Mutations in a minibinder against an Anaerolineaceae transcriptional repressor

The target is a transcriptional repressor from Anaerolineaceae.

Target sequence: MKNIWIDKLKEKGMRITAQREAIVDILSQSDKALEPIEVYDLTRQNHPTLGMVTVYRTMECLEELGLLQKVHQDSGCNKYLKVKEGHNHLLICRGCGKAIYFEGLDMEMQFEGIAQQHNFNLEDHWLQLNGLCQQCQASGR

Starting binder sequence: MEIVIYFKPKFKPKNDDKDDDDEYSFFVPFTLKIDPGDDPESMLSRIYKVASKAVEKILFKLSKQ

Predicted complex (target, then binder):
């Protein structure tokens, strides 16, 4: 079955190869935030000639298309996670990268109300919670 | 247990009396302690309360400009 991310990459002018399809499949199905090196390691298992530049360019294009988002980390490392439809916020395990999407709170309208009182519009907001999942806490890692 | 929250609001002036298209993006990190007995709704409400105070502070300073 054809991945809709592939159609969007084609529309942006990217040549679609088997390597890029594999990268897209990994990222579109991942439930954890991944670094480009992790994507490379997973993809090269079946694509041994894969270069890191292909991974970076594909992931950058996916981010520009709004399909992939950067996850903030204290170390400044870039991890990436698929964007889910709707207004979602992130809870990320800083140990393993496991990601949970959750919808906004009842009180999002309160931010907009405060902004309007000061003659501003809230154009966008991004919210991420970083913690440790129970598995990482139990393992002491 | 502590969680770290990264809040990045983006604001645009509502009045268009000026010709600029200024957008103001902010990075507001903060930490919240949670207890094992805290329910998720109470925790999220506390997060939004801290974030709302930060928004009000930011916008008050911007309004004075």
């Amino acid at each position: 079955m054809k991945n809709i991310w592939i159609d969007k990459l084609k529309e942006k002018g990217m040549r679609i190869t088997a390597q890029r399809e594999a990268i897209v499949d990994i990222l579109s199905q991942s439930d954890k935030a991944l670094e480009p090196i992790e994507v490379y390691d997973l993809t090269r298992q079946n694509h041994p000639t894969l270069g890191m530049v292909t991974v970076y360019r594909t992931m950058e294009c996916l981010e520009e298309l709004g399909l992939l988002q950067k996850v903030h980390q204290d170390s400044g490392c870039n991890k990436y996670l698929k964007v889910k439809e709707g207004h979602n916020h992130l809870l990320i395990c800083r140990g393993c990268g496991k990601a949970i999407y959750f919808e906004g709170l009842d009180m999002e309208m309160q931010f907009e109300g405060i902004a309007q009182q000061h003659n501003f519009n809230l154009e966008d907001h991004w919210l991420q919670l970083n913690g440790l999942c129970q598995q990482c806490q139990a393992s002491g890692r | 247990m502590e969680i770290v929250i990264y809040f990045k609001p983006k604001f645009k002036p509502k009045n268009d009396d000026k010709d600029d298209d200024d957008e103001y993006s902010f990075f507001v990190p903060f930490t919240l302690k949670i207890d094992p007995g805290d329910d998720p709704e109470s925790m999220l409400s506390r997060i939004y309360k801290v974030a709302s105070k930060a928004v009000e502070k930011i916008l008050f300073k911007l309004s004075k400009q």

All structures and binding changes here are computed predictions, not lab measurements.

The first mutant carries V4I, K8P and K12R in the binder's first strand. The starting design cannot be placed reliably on the target, so its residues have no known contacts. Following these mutations, the complex shows impaired predicted binding, and the start remains the working design. The mutant cannot be placed either. Proline suits strands poorly, but no contacts explain the result.

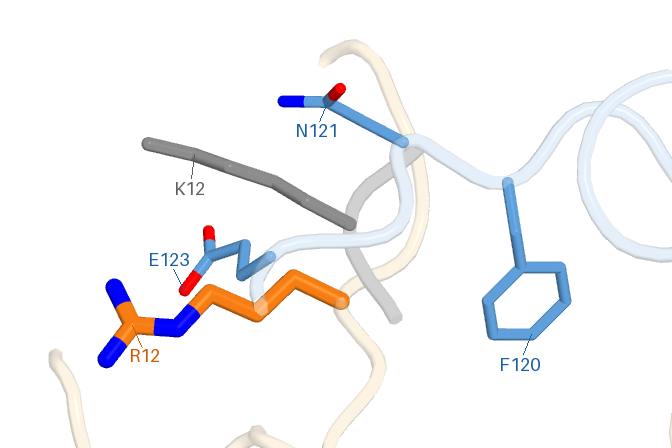
K12R, with the old side chain in gray, the new one in orange and target residues F120, N121 and E123 in blue. Each close-up shows one of several predicted models, with close polar atoms joined by dashes; the description keeps to bonds found in a majority of the models.

Y48A, S52E and E56D change the binder's helix, where the old residues have no assigned partners. This mutant's predicted affinity decreases, and it is dropped. Its position on the target is unresolved, leaving the cause unclear.

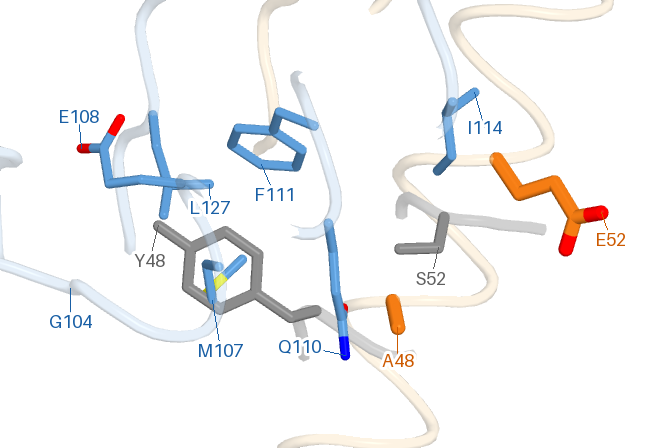
Y48A and S52E with target residues M107, E108, Q110 and F111.

K10D reverses a charge in the binder's first strand, and Y48L removes a ring from the helix, again with no known contacts. The pair seems to hurt modelled binding and is not kept. No dependable interface emerges to show why.

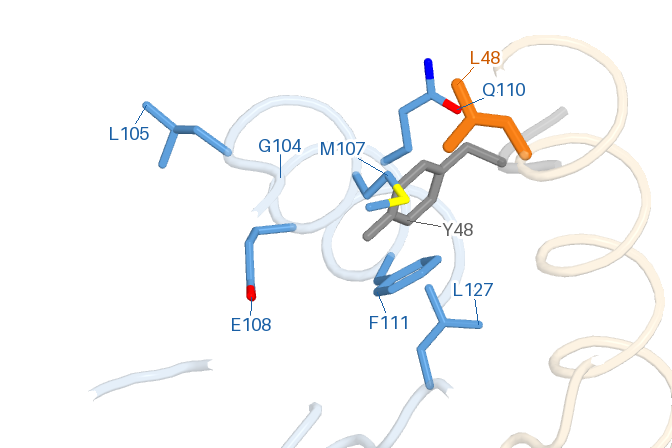
Y48L with target residues M107, E108, F111 and L127.

It is through Y6L and K8M in the first strand and L59Y in the helix that the still unplaced binder is modified next. Its predicted affinity falls, and the working design stays. There are again no contacts to interpret.

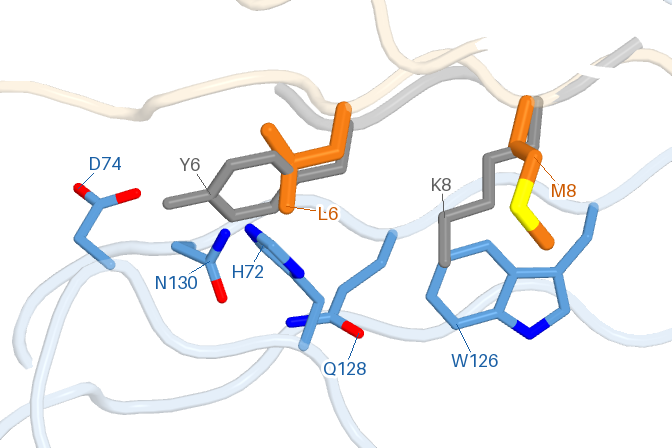
Y6L and K8M with target residues H72, D74, W126 and Q128.

Y6F and K8M in the first strand are combined with F27V in the second, all at positions without established contacts. Predicted binding moves in neither direction to speak of, so the start is retained. This mutant does settle on the target. Binder F6 and M8 pack against target Q128 and W126 respectively and form backbone hydrogen bonds with them, and all three new residues touch target H72. This suggests strand pairing, though without a computed advantage.

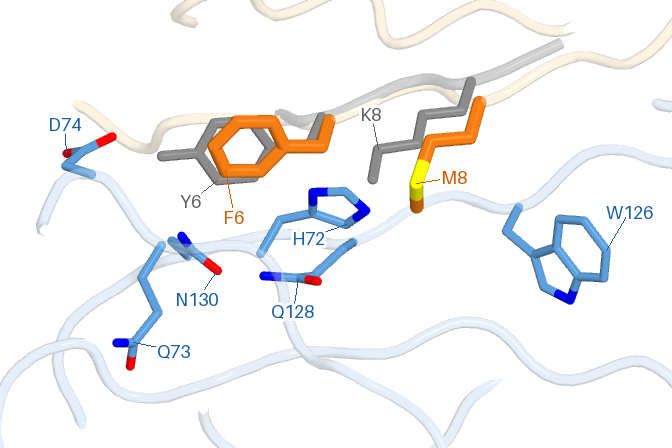
Y6F and K8M with target residues H72, W126 and Q128.

K10T in the first strand and P40F in the helix also replace residues with no known partners. As a result, a great deal of predicted affinity is gained, and this becomes the working design. Binder T10 makes backbone hydrogen bonds with target E123 and D124 and rests against D124, while binder F40 meets target F102. Threonine's preference for strands may steady the pairing, and phenylalanine may supply a hydrophobic anchor, but their contributions cannot be separated.

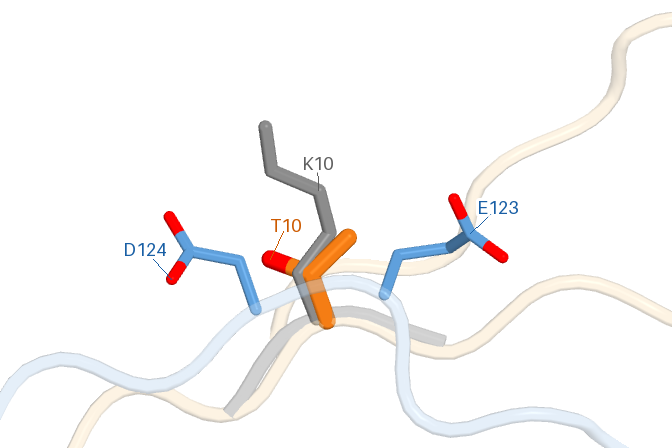
K10T with target residues E123 and D124.

I3V shortens a strand residue touching target G131, and E56D shortens a helix residue touching target I114. Following these mutations, the complex shows greatly impaired predicted binding, and the mutant is dropped. Binder V3 now touches target L129, and D56 keeps I114 while hydrogen bonding to target H118. However, binder I5 loses target L129 and binder L59 loses I114. The lost hydrophobic packing may outweigh the new bond.

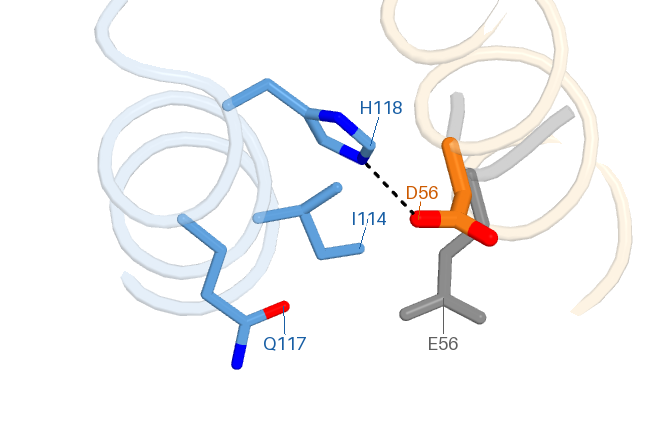
E56D with target residues I114, Q117 and H118.

E56D is next paired with S63N in the helix, where E56 lies against target I114 and S63 only grazes target H118 and F120. The mutant's predicted affinity decreases, and it is not kept. Both new residues hydrogen bond to H118, N63 to its backbone, but binder S52 loses its bond to target Q110. Binder L59 again leaves I114, which hints that the shared E56D disturbs helix packing.

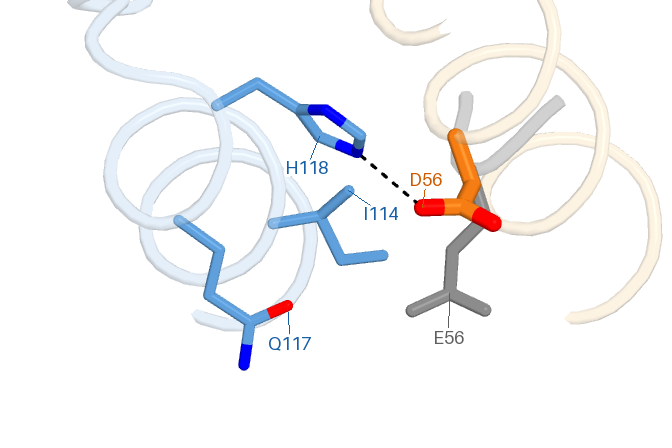
E56D beside target residues I114, Q117 and H118.

K8E and P9L in the first strand come with A51V in the helix. Binder K8 pairs with and lies against target W126, P9 brushes target L122, D124 and H125, and A51 touches target F111. The set seems to hurt modelled binding badly and is discarded. E8 and V51 keep the old contacts and L9 packs against L122 and H125. Some contacts appear elsewhere, but binder M1, E2 and S52 lose target Q137, R94 and Q110 respectively. The added bulk may shift how the binder sits.

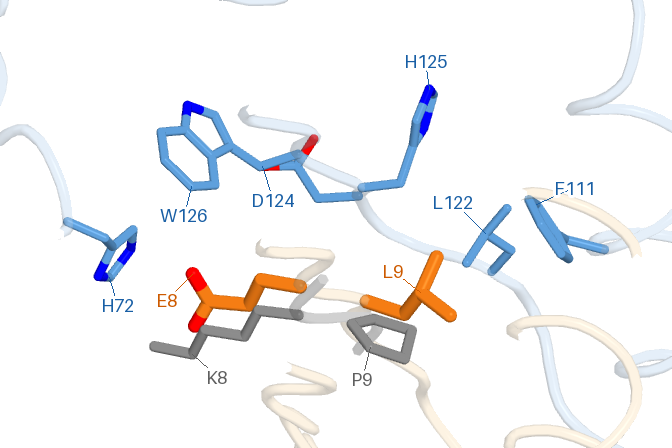
K8E and P9L with target residues L122, H125 and W126.

The binder is next modified through I3V and K12R in the first strand and V55M in the helix. I3 touches target G131, K12 pairs with the backbone of target N121 and touches E123, and V55 lies against target F111 and I114. Predicted affinity rises, and all three mutations enter the working design. R12 adds a salt bridge to E123, V3 touches target L129, and M55 keeps both hydrophobic partners. Binder Y48 also gains packing and a hydrogen bond with target E108. The salt bridge plausibly helps, but no mutation is isolated, and both I3V and K12R appeared earlier in losing combinations.

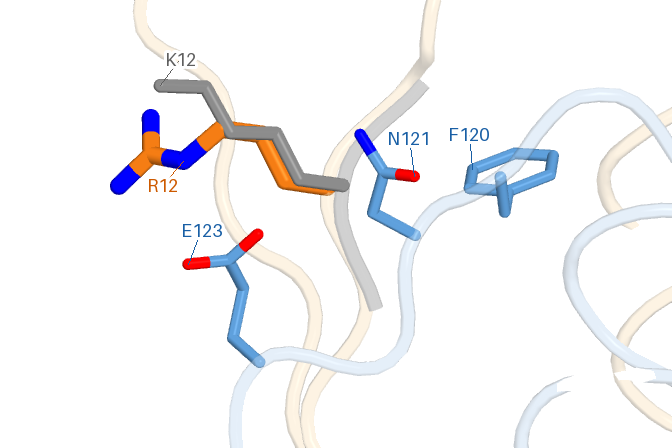
K12R with target residues F120, N121 and E123.

K8E and A51V, at positions touching target W126 and F111, return with F11V. Binder F11 reaches from the first strand to target A115, F120 and L122. As a result of the three mutations, much predicted affinity is lost, and none is kept. V11 no longer reaches A115, and E8 retains only its backbone bond to W126. Binder Y6 also loses packing with target D74 and W126. Valine probably underfills the hydrophobic site, although the other two mutations have also fared badly without it.

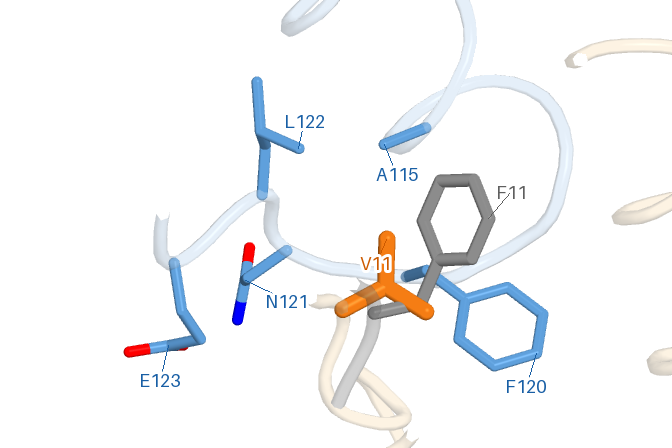
F11V with target residues A115, F120 and L122.

I5T and P13M in the first strand and F40E in the helix replace residues touching target L129, F120 and F102 respectively. Following these mutations, the complex shows severely impaired predicted binding, and the working design stands. T5 and M13 keep their partners, but E40 has no lasting contact, and binder Y48 loses its bond to target E108. A carboxylate is probably a poor partner for the F102 ring, though the strand mutations may contribute.

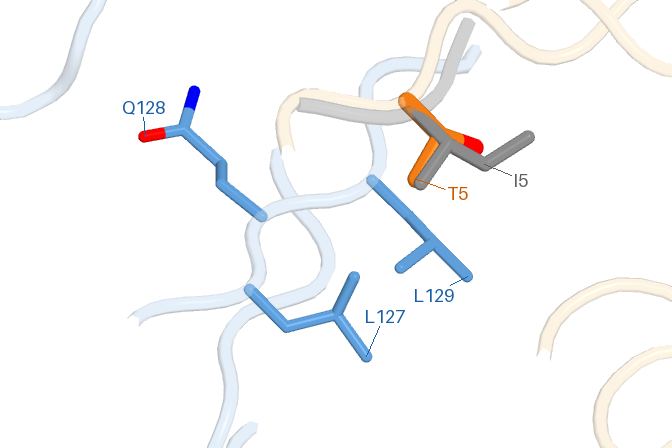
I5T with target residues L127, Q128 and L129.

Y6R and F7H in the first strand accompany E56N in the helix. Binder Y6 spreads across target H72, D74, W126, Q128 and N130 and hydrogen bonds to D74. F7 touches target F111 and L127, and E56 touches I114. The mutant's predicted affinity decreases sharply, and it is dropped. R6 forms a salt bridge with D74 but packs only against W126. H7 adds a hydrogen bond to target H125, and N56 trades I114 for a bond to target H118. The new polar contacts apparently cannot replace the broad packing.

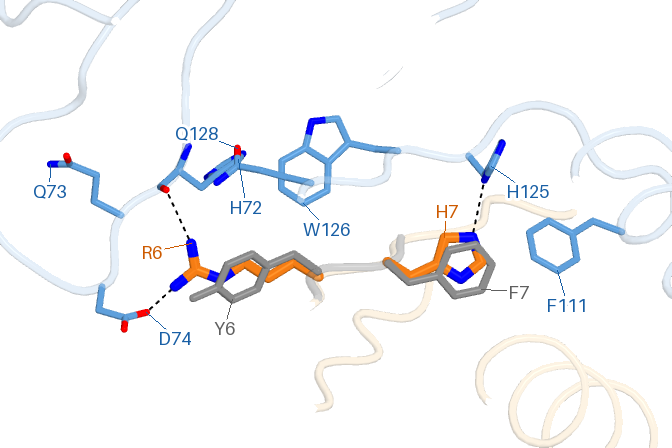
Y6R and F7H with target residues D74, F111, H125 and W126.

K8P and F11V in the first strand are joined by S52E in the helix. K8 pairs with target W126, F11 touches target A115, F120 and L122, and S52 lightly contacts target Q110, F111 and I114. The combination seems to hurt modelled binding greatly and is not kept. The binder no longer has a reliable placement. Proline lacks a backbone amide hydrogen and could break the pairing with W126, though it is not tested alone.

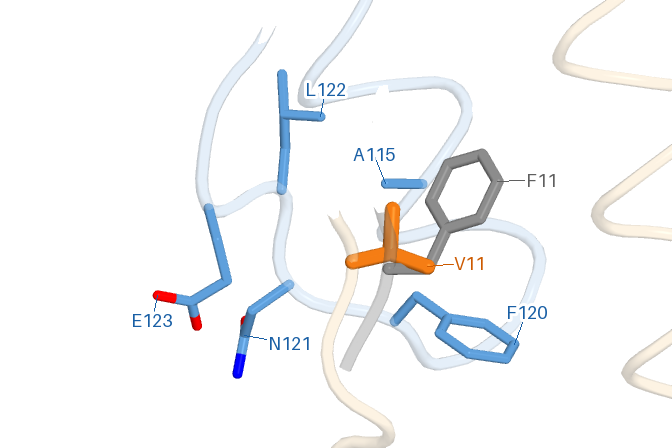
F11V beside target residues A115, F120 and L122.

It is through T10H and E23F that the binder is altered next. T10 pairs with the backbone of target E123 and D124, while binder E23, in a loop, sits near the like charge of E123. Predicted affinity falls steeply, and the mutant is discarded. No clear binding arrangement remains. Any relief of repulsion may be outweighed by losing threonine from the paired strand or by putting a hydrophobic ring in the loop.

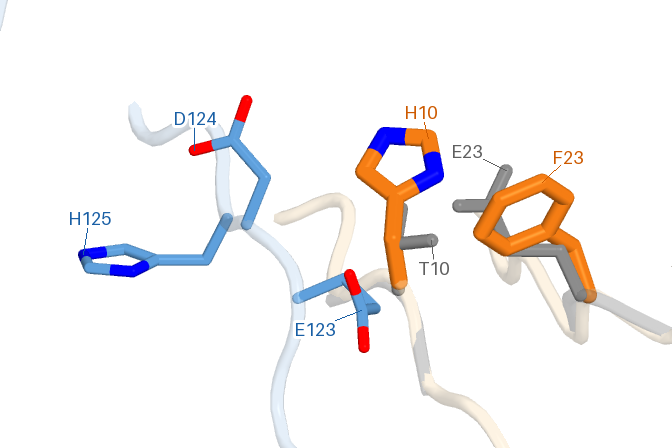
T10H and E23F with target residues E123, D124 and H125.

K8I and P13Q in the first strand and L44F in the helix change residues touching target W126, F120 and F102 respectively. The direction of predicted binding is strongly downward, and the working design stays. All three keep their partners, while I8 adds target H72 and F44 adds target G104 and M107. Binder Y6 shifts its packing from target D74 and W126 to Q73, and Y48 loses its bond to target E108. The local gains may come at the expense of the fit elsewhere.

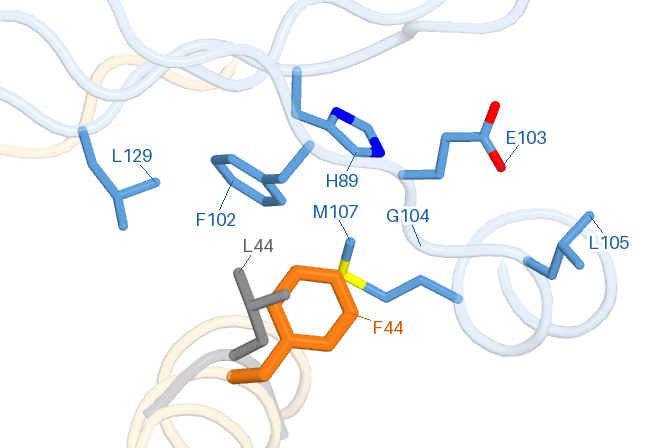
L44F with target residues F102, G104 and M107.

K8P and T10K alter the strand where binder K8 pairs with target W126 and T10 with target E123 and D124. As a result, much predicted affinity is lost, and neither is kept. The binder cannot be placed with confidence even though F40 remains. Disrupted strand pairing is a likely reason, and either mutation could contribute.

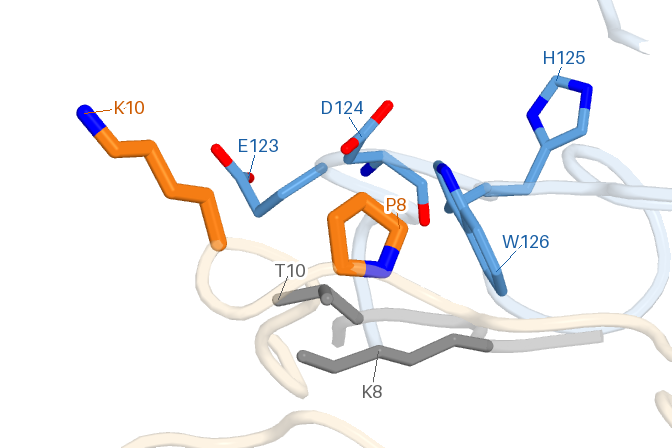
T10K and K8P, laid onto the working design's pose, with target residues E123, D124, H125 and W126.

The best design overall carries I3V, K10T, K12R, P40F and V55M. It is predicted to bind far better than the start, with moderate confidence in the modelled interface.

Final binder sequence: MEVVIYFKPTFRPKNDDKDDDDEYSFFVPFTLKIDPGDDFESMLSRIYKVASKAMEKILFKLSKQ

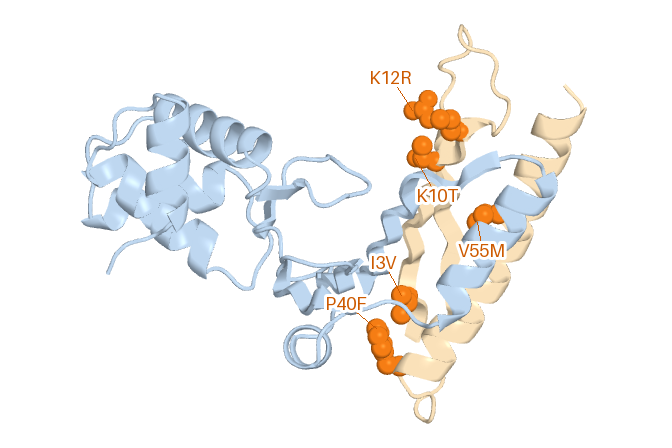
The whole final complex, with the target in pale blue, the binder in pale orange and side chains that differ from the start as orange spheres.

The predictions favor a binder strand that pairs with the target backbone along N119 to N130, through binder positions 4, 6, 8, 10, 12 and 14. On that strand they favor tyrosine at 6 for the surface around target D74 and W126, phenylalanine at 7 for target F111 and L127, and phenylalanine at 11 for target A115, F120 and L122. Threonine is preferred at 10, and arginine at 12 suits target E123. The binder's helix supplies mostly hydrophobic packing, with F40 and L44 on target F102, Y48 around target M107, E108 and F111, a small A51 against F111, and M55 and L59 on target I114.

The predictions disfavor mutants with proline at binder position 8, smaller or polar replacements for the interface aromatics, a shorter side chain at 56, or extra bulk at 9, 44 or 51. Because every mutation was tested alongside others, these preferences are inferences. Across the mutants, a new polar contact that comes at the cost of existing packing tends to go with weaker predicted binding.